# Fitting a minibinder to an integrase catalytic domain

How does a small helical protein cover a greasy surface that has charges set into it? The target, an integrase catalytic domain-containing protein from Austropuccinia psidii MF-1, presents strands where aliphatic and sulfur-bearing side chains lie beside aspartate and lysine. A partner has to bury the former without stranding the latter.

Target sequence: MYGLLQHIEEPKHPWETIIMDWVTGLVLGGKENNNACLIIVDWFSKSMRCLPCHKEDTAMDTALLFWNNIISTCGVPKIIISDRDPKFTSEFWTKFYDMLGTKLAFSTA

Starting minibinder, 79 residues: MPGLSKREVLVILKAIFPVLARRFSLEDAREVIRNNPWLREDYKAVMEDKNLSEEEKKELEELFKEKFGEDFYEEFINQ

Folding the sequences together gives this model.
Amino acid sequence: MYGLLQHIEEPKHPWETIIMDWVTGLVLGGKENNNACLIIVDWFSKSMRCLPCHKEDTAMDTALLFWNNIISTCGVPKIIISDRDPKFTSEFWTKFYDMLGTKLAFSTA
Amino acid sequence: MPGLSKREVLVILKAIFPVLARRFSLEDAREVIRNNPWLREDYKAVMEDKNLSEEEKKELEELFKEKFGEDFYEEFINQ
Repeated sequence: MYGLLQHIEEPKHPWETIIMDWVTGLVLGGKENNNACLIIVDWFSKSMRCLPCHKEDTAMDTALLFWNNIISTCGVPKIIISDRDPKFTSEFWTKFYDMLGTKLAFSTA
Repeated sequence: MPGLSKREVLVILKAIFPVLARRFSLEDAREVIRNNPWLREDYKAVMEDKNLSEEEKKELEELFKEKFGEDFYEEFINQ
């Protein structure tokens, strides 16, 4: 456990290595009726974003959310670290990031 | 966070702090908090809100102290 992150090289530039977490079961309300949040941290700078969303979002919905809010301004990351939620292990998610050249790394909770 | 009520901000902060504590060492989690000053501004807005109960505010305060330490809490609030 302590050495798990030692297998991932420390990034040399911002937004190369992203830690992504998806939290559900939230009551956020508003016109969108958000009930989840996508939390994104740039490992290098420790800059953090929180994107309200829906637990019903598909892997494609989530990829578009990430693209529109992060990739569009920060570029395509080299590594995304996430847990093994079915969304992040889905065929769509893995093929999409394989085409972009992004390595998917999965950590334990 | 634009467009969110103070109750919604409270809920989000209660989700963020455990994530940071889980994903990072204590030292790195504190650094994330330092590098995202909007967390402190949103926290203060929640604490100043008249419609949220003191009980809810105390729960958020205790959560922060539990995850990041009482010494760091004083740093966080006094910036």

Every structure and binding effect here is computed rather than measured.

The binder's first helix runs from a loop around target Leu28 across the strands to target Asp21. Its second helix and the residues just beyond cover target Lys46 and Met48. Each design mutates the incumbent, meaning the best binder so far, and is compared with it. Residues belong to the binder unless marked as the target's.

## The first helix and its neighbours

K6I/S25A changes Lys6 in the first helix and Ser25 in the following loop, neither in lasting contact with the target. On a quick pass, the pair is predicted to help binding, and it becomes the incumbent. Ile6 and Ala25 also stay clear of the target, so contacts do not explain the gain.

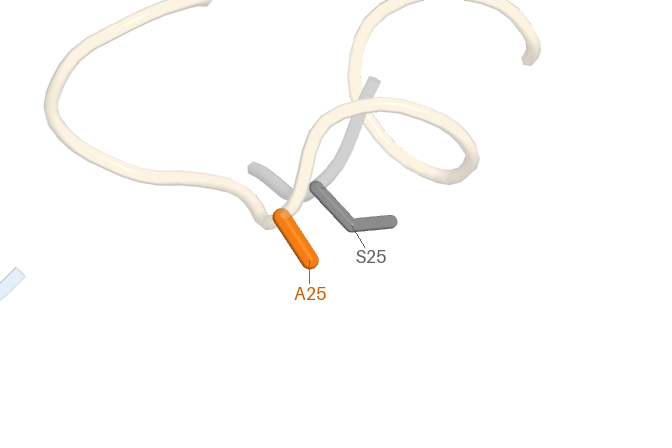
S25A, with no target residue near enough to draw; close-ups show old side chains in gray, new ones in orange and target residues in blue. Throughout, dashed lines are the polar contacts of just the one model drawn; the description keeps to bonds found in a majority of the models.

V19D/F24I/L39M replaces Val19, which rests on target Asp21 and Ile39, loop residue Phe24, on target Ile19 and Val41, and third-helix Leu39, on target Met48. The computed annotation is strongly affinity-reducing. No reliable binding pose emerges. A carboxylate beside target Asp21 is a plausible culprit, though the mutations cannot be separated.

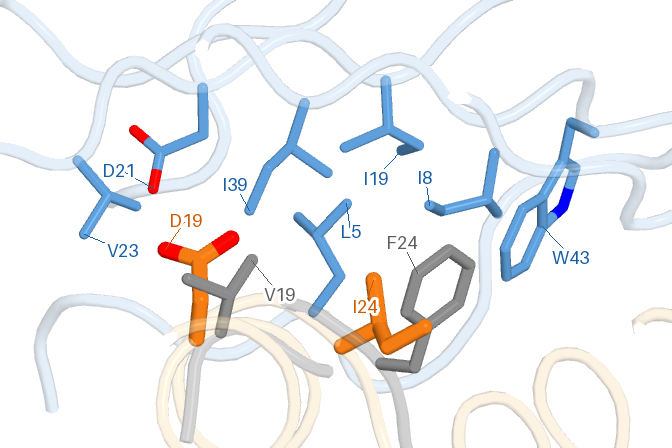
F24I and V19D near target Ile19, Asp21, Ile39 and Trp43.

V11R/R22D/F24L alters Val11, against target Leu26 and Leu28, Arg22, salt-bridged to target Asp21, and Phe24 again. As far as predicted binding goes, this is highly detrimental. The binder cannot be placed with confidence. Both charge changes look unsuitable, since one faces leucines and the other an acid.

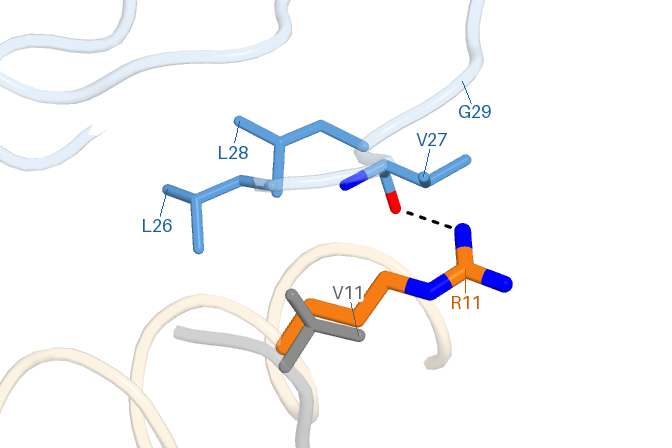
V11R beside target Leu26, Val27, Leu28 and Gly29.

R23F/N35D replaces Arg23, which touches target Ile19 and pairs with target Asp21 and Asp83, and second-helix Asn35, against target Lys46. At first look, it seems to hurt modelled binding badly. Without a trustworthy pose, the loss of arginine's salt bridges is only one candidate explanation.

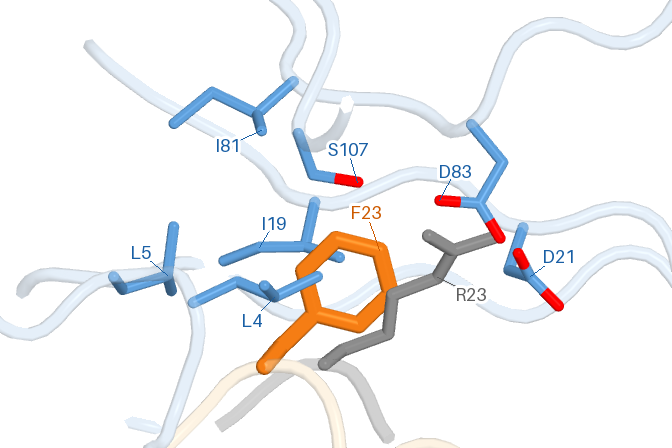
R23F among target Ile19, Asp21, Asp83 and Ser107.

E8A shortens Glu8, which lies on target Leu28 and hydrogen-bonds to the backbone of target Gly30. The prediction reads as affinity-enhancing, and the mutation is carried forward. Ala8 gives up the hydrogen bond but keeps the leucine contact. A small, helix-favoring side chain may suit this nonpolar spot better than a carboxylate that is costly to desolvate.

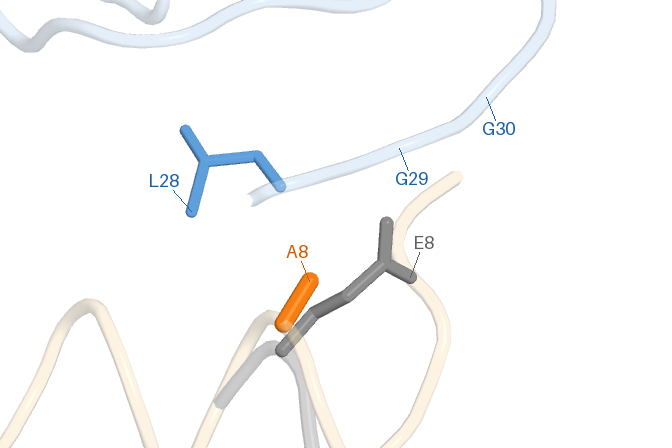
E8A beside target Leu28, Gly29 and Gly30.

I12V/V19I/L20S changes the first helix where Ile12 meets target Leu28 and Cys50, Val19 meets target Asp21 and Ile39, and Leu20 meets target Met48. For binding, the set is predicted to be very detrimental. Val12 and Ser20 merely graze the target, and Ile19 keeps only target Asp21. Val11 and Ile16 lose contacts too, although Ala15 and Phe24 gain some. Thinning the hydrophobic face is the likely cost.

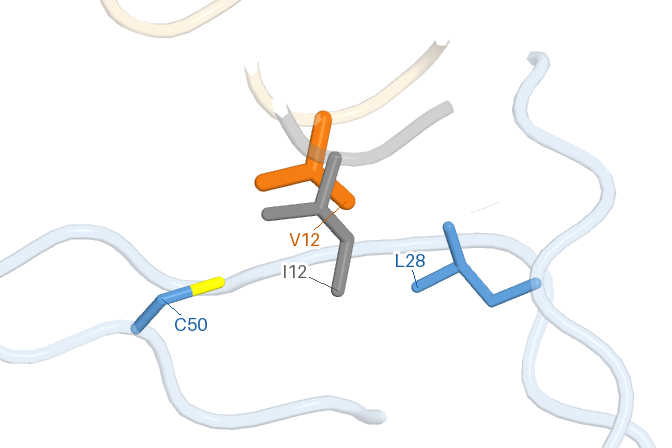
I12V with target Leu28 and Cys50.

V11I/N35Q/I77V enlarges Val11, on target Leu26 and Leu28, and Asn35, on target Lys46, and trims Ile77, off the interface in the fifth helix. It appears to help predicted binding and becomes the incumbent. Ile11 and Gln35 keep the same partners, Val77 has none, and Ile12 leaves target Cys50. The longer side chains may fit more snugly, but no single mutation can take credit.

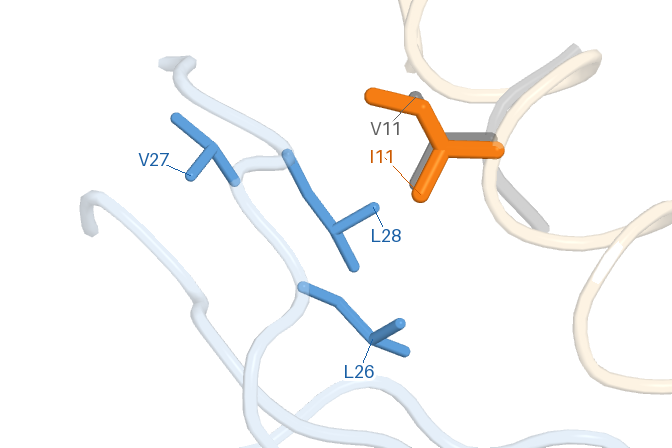
V11I against target Leu26, Val27 and Leu28.

## The second helix and its flanks

V32F/L39Q changes Val32, over target Lys46 and Met48, and Leu39, also on that methionine. The design is annotated as sharply affinity-reducing in the prediction. No convincing complex forms. Phenylalanine may crowd a tight site while glutamine brings polarity to the methionine's edge.

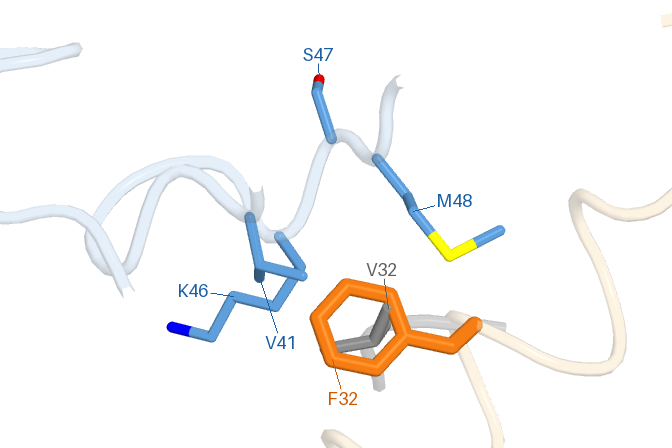
V32F facing target Val41, Lys46, Ser47 and Met48.

R22S/V32A shrinks Arg22, which pairs with target Asp21 and touches target Ala109, together with Val32. Where binding is concerned, the expected effect is severely detrimental. Ser22 only brushes target Gly3, Ala32 keeps target Lys46 but loses the methionine, and Ala15 and Glu31 also shed contacts. The missing salt bridge, the poorer packing or both could be responsible.

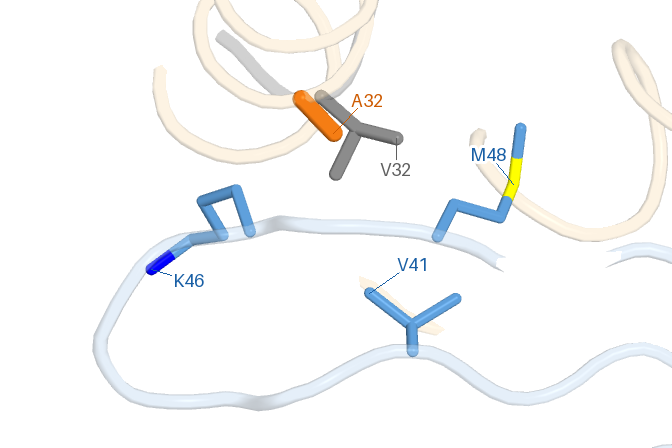
V32A with target Val41, Lys46 and Met48.

A25S restores serine at loop residue Ala25, which has no regular target partner. A quick reading of the prediction is binding-neutral, so the incumbent keeps alanine. Ser25 is equally unengaged, hinting that the earlier K6I/S25A gain need not have come from this position.

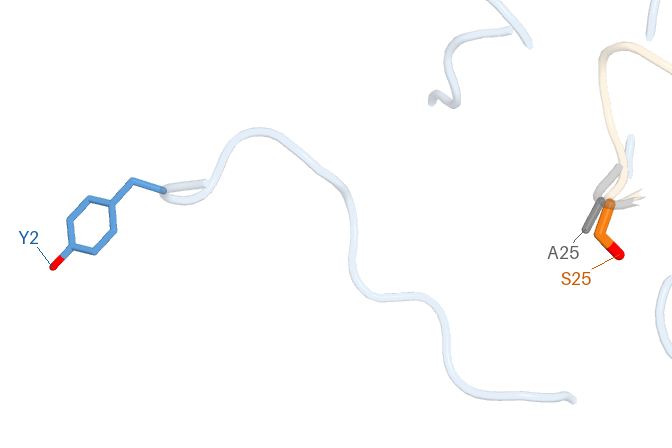
A25S near target Tyr2.

D28E/L39V lengthens Asp28, against target Lys46, and shortens Leu39, against target Met48. Its computed annotation is affinity-enhancing, and both mutations are kept. Glu28 stays on the lysine despite approaching the like charge of target Glu10, while Val39 scarcely reaches the methionine. Trp38 gains a hydrogen bond to the backbone of target Met48, and Ile16 picks up target Ile39. The benefit may come from this resettling of neighbours.

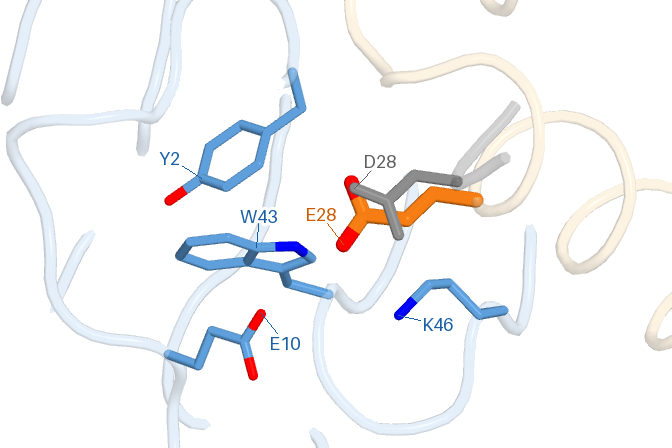
D28E among target Tyr2, Glu10, Trp43 and Lys46.

A25V puts a branched side chain in place of the unengaged Ala25. As far as modelled binding goes, it is neutral, and the incumbent stands. Val25 finds no stable partner, and Ile16 slips off target Ile39. The extra carbon apparently has little to lie against.

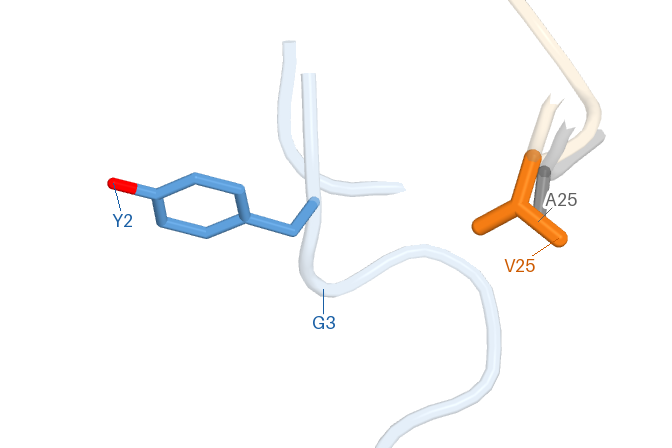
A25V near target Tyr2 and Gly3.

## The central strands and their charged borders

I16L/R22Y changes Ile16, seated on target Ile39, Met48 and Cys50, and Arg22, paired with target Asp21. On inspection, it seems to hurt predicted binding greatly. Leu16 keeps the same partners, but Tyr22 only skims target Ala109. Trp38 gains target Cys50 as Ala15 loses target Leu26. Suspicion falls on the broken salt bridge, although leucine's different shape may contribute.

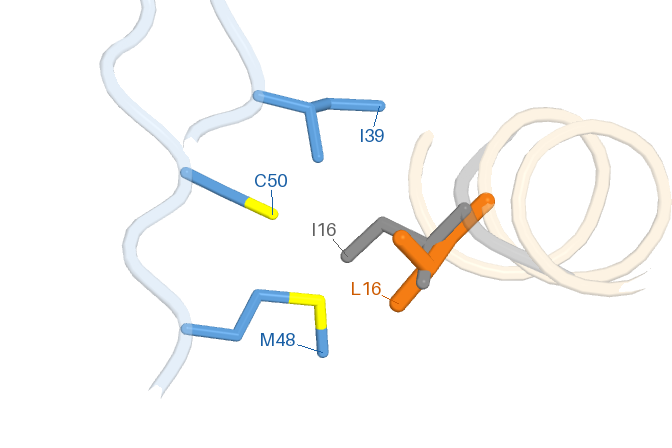
I16L over target Ile39, Met48 and Cys50.

R23L removes the charge of Arg23, which now lies along target Ile19 and salt-bridges to target Asp21. The computed verdict is affinity-neutral, and arginine stays. Leu23 holds target Ile19 without the bridge, while Ile16 loses target Ile39. This charge therefore looks dispensable, perhaps because Arg22 still serves the aspartate, and charge loss alone becomes a weak explanation for R23F/N35D.

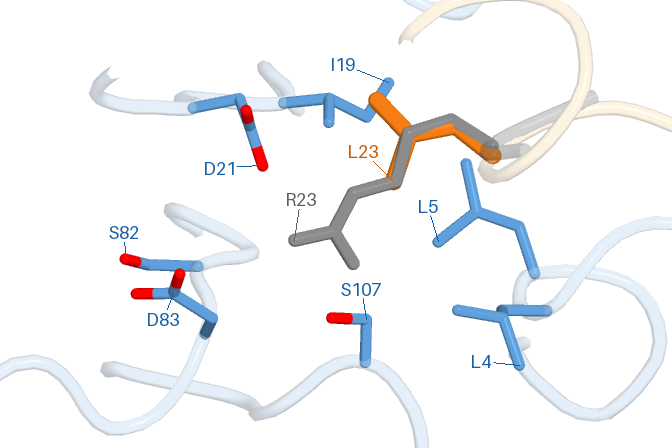
R23L among target Leu5, Ile19, Asp21 and Asp83.

M1I/R23S changes the same arginine along with N-terminal Met1, which touches target Cys50. In terms of predicted binding, it is markedly detrimental. Ile1 keeps the cysteine and Ser23 still meets target Ile19, but the first helix trades partners, with Ile11 and Ile12 both leaving target Leu28. Serine may lack the bulk that leucine and arginine share, though M1I cannot be cleared.

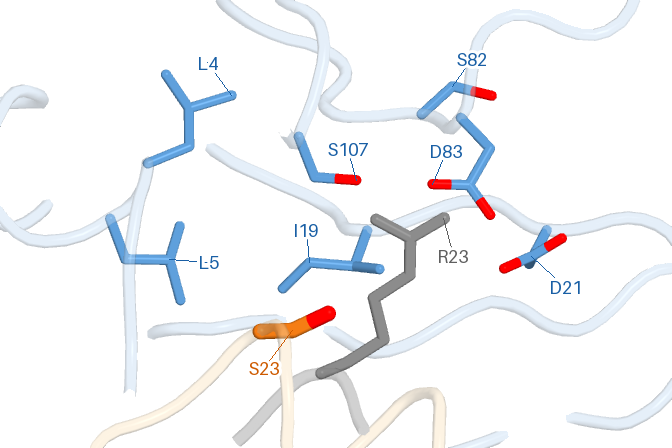
R23S near target Ile19, Asp21, Asp83 and Ser107.

A25D/Q35K adds charges at Ala25, free of the target, and Gln35, against target Lys46. A quick pass suggests that it hurts computed binding. Asp25 just brushes target Met1, and Lys35 remains on the target lysine. Repulsion between the lysines is a reasonable guess.

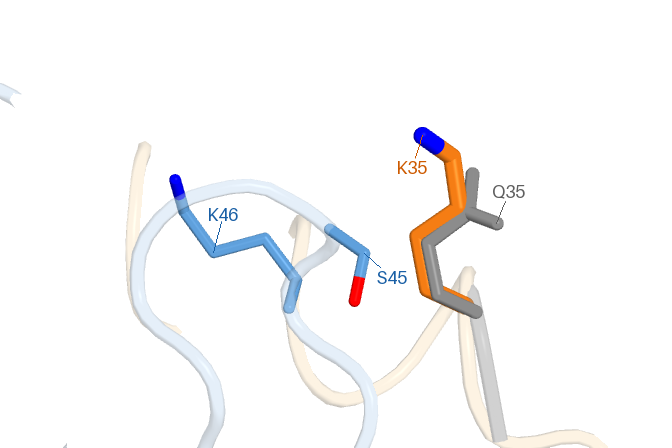
Q35K beside target Ser45 and Lys46.

V19I/L20M alters Val19, on target Asp21 and Ile39, and Leu20, on target Met48. The prediction marks it as affinity-reducing. Ile19 exchanges target Ile39 for target Val23, and Met20 adds target Val41, but Ala15 and Ile16 lose contacts. Longer side chains may nudge the helix out of its seat.

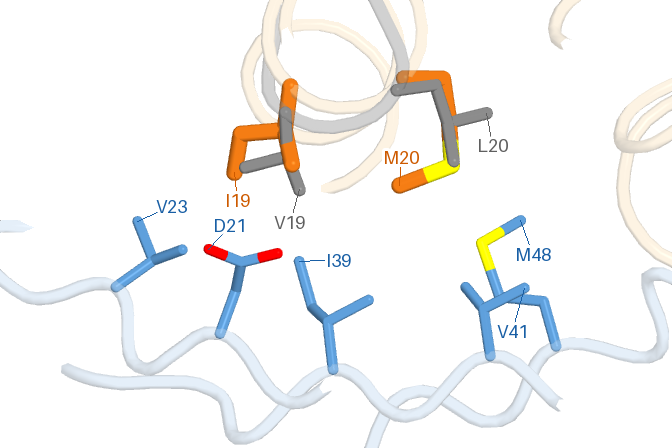
V19I and L20M against target Asp21, Val23, Ile39, Val41 and Met48.

R23K/A25G/W38S changes Arg23, on target Ile19 and Asp21, the unengaged Ala25, and Trp38, which covers target Met48 and bonds to its backbone. For binding the target, it is modelled as heavily detrimental. Lys23 keeps arginine's partners and adds polar links to target Asp83 and Ser107, whereas Gly25 and Ser38 hold nothing. Losing tryptophan is the likeliest cause, possibly compounded by a looser glycine loop.

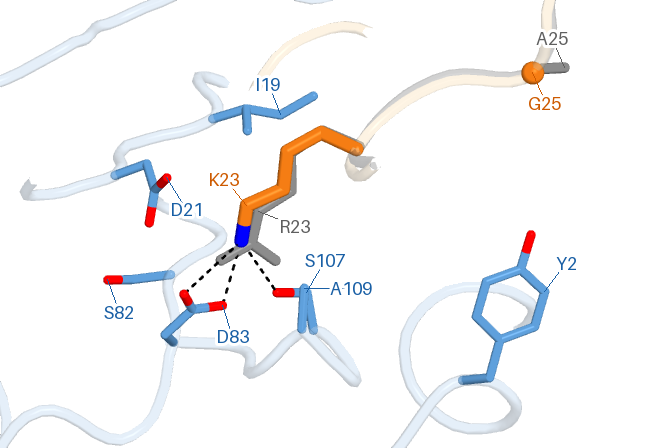
R23K and A25G with target Tyr2, Ile19, Asp21, Asp83 and Ser107.

V19E/Q35E places acids at Val19, over target Asp21 and Ile39, and Gln35, on target Lys46. It seems to hurt predicted binding, and the incumbent remains. Glu19 touches target Val23 and Ile39 but sits close to the aspartate's negative charge. That repulsion probably outweighs any benefit from Glu35 staying on the lysine or Arg22 gaining a bridge to target Asp83.

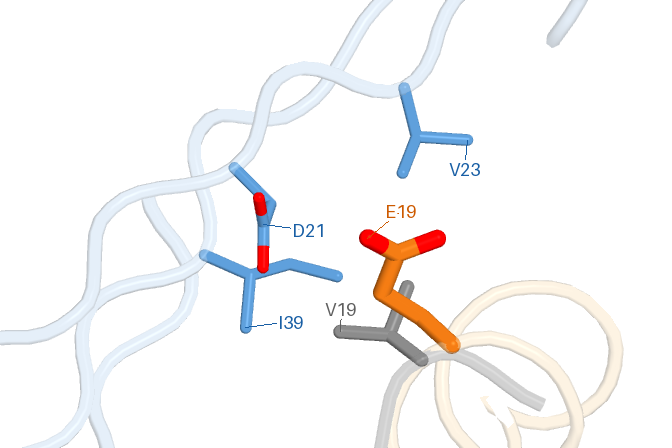
V19E beside target Asp21, Val23 and Ile39.

## The whole interface

The best design carries K6I/E8A/V11I/S25A/D28E/N35Q/L39V/I77V. It is predicted to bind far better than the start, with a confidently modelled interface.

Final sequence: MPGLSIRAVLIILKAIFPVLARRFALEEAREVIRQNPWVREDYKAVMEDKNLSEEEKKELEELFKEKFGEDFYEEFVNQ

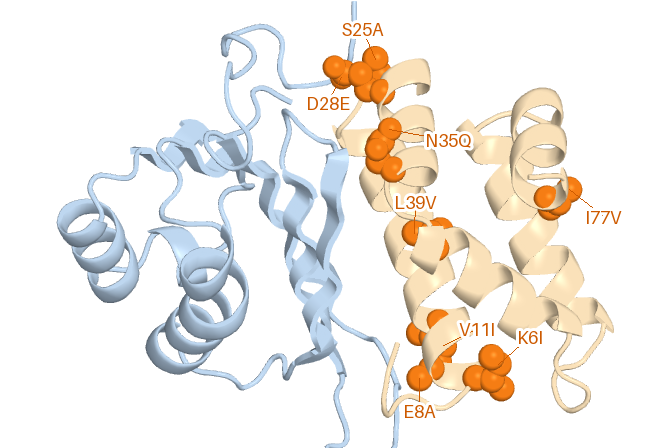
The final complex, with the target pale blue, the binder pale orange and side chains that differ from the start as orange spheres.

The predictions favor a closely fitted nonpolar face on the first helix. Ala8, Ile11, Ile12 and Ala15 cover the patch formed by target Leu26 and Leu28, while Ile16, Val19, Leu20 and the adjoining Phe24 cover the strands. Val32 and Trp38 close around target Met48, with Asn36 and Trp38 hydrogen-bonding to the target backbone.

At the borders, they favor Arg22 against target Asp21 and long acidic or neutral polar side chains, Glu28, Glu31 and Gln35, around target Lys46. Position 23 accepts arginine or leucine, and position 25 accepts alanine, serine or valine.

They disfavor acids or extra bulk at binder position 19, positive charge at 11 or 35, resizing Val32, replacing Arg22 or Phe24, and serine at 20, 23 or 38. These warnings come from combined mutations, so each is an inference. Together they point to a binder that keeps its hydrophobic side chains well matched in size and offers the target's central aspartate a positive partner.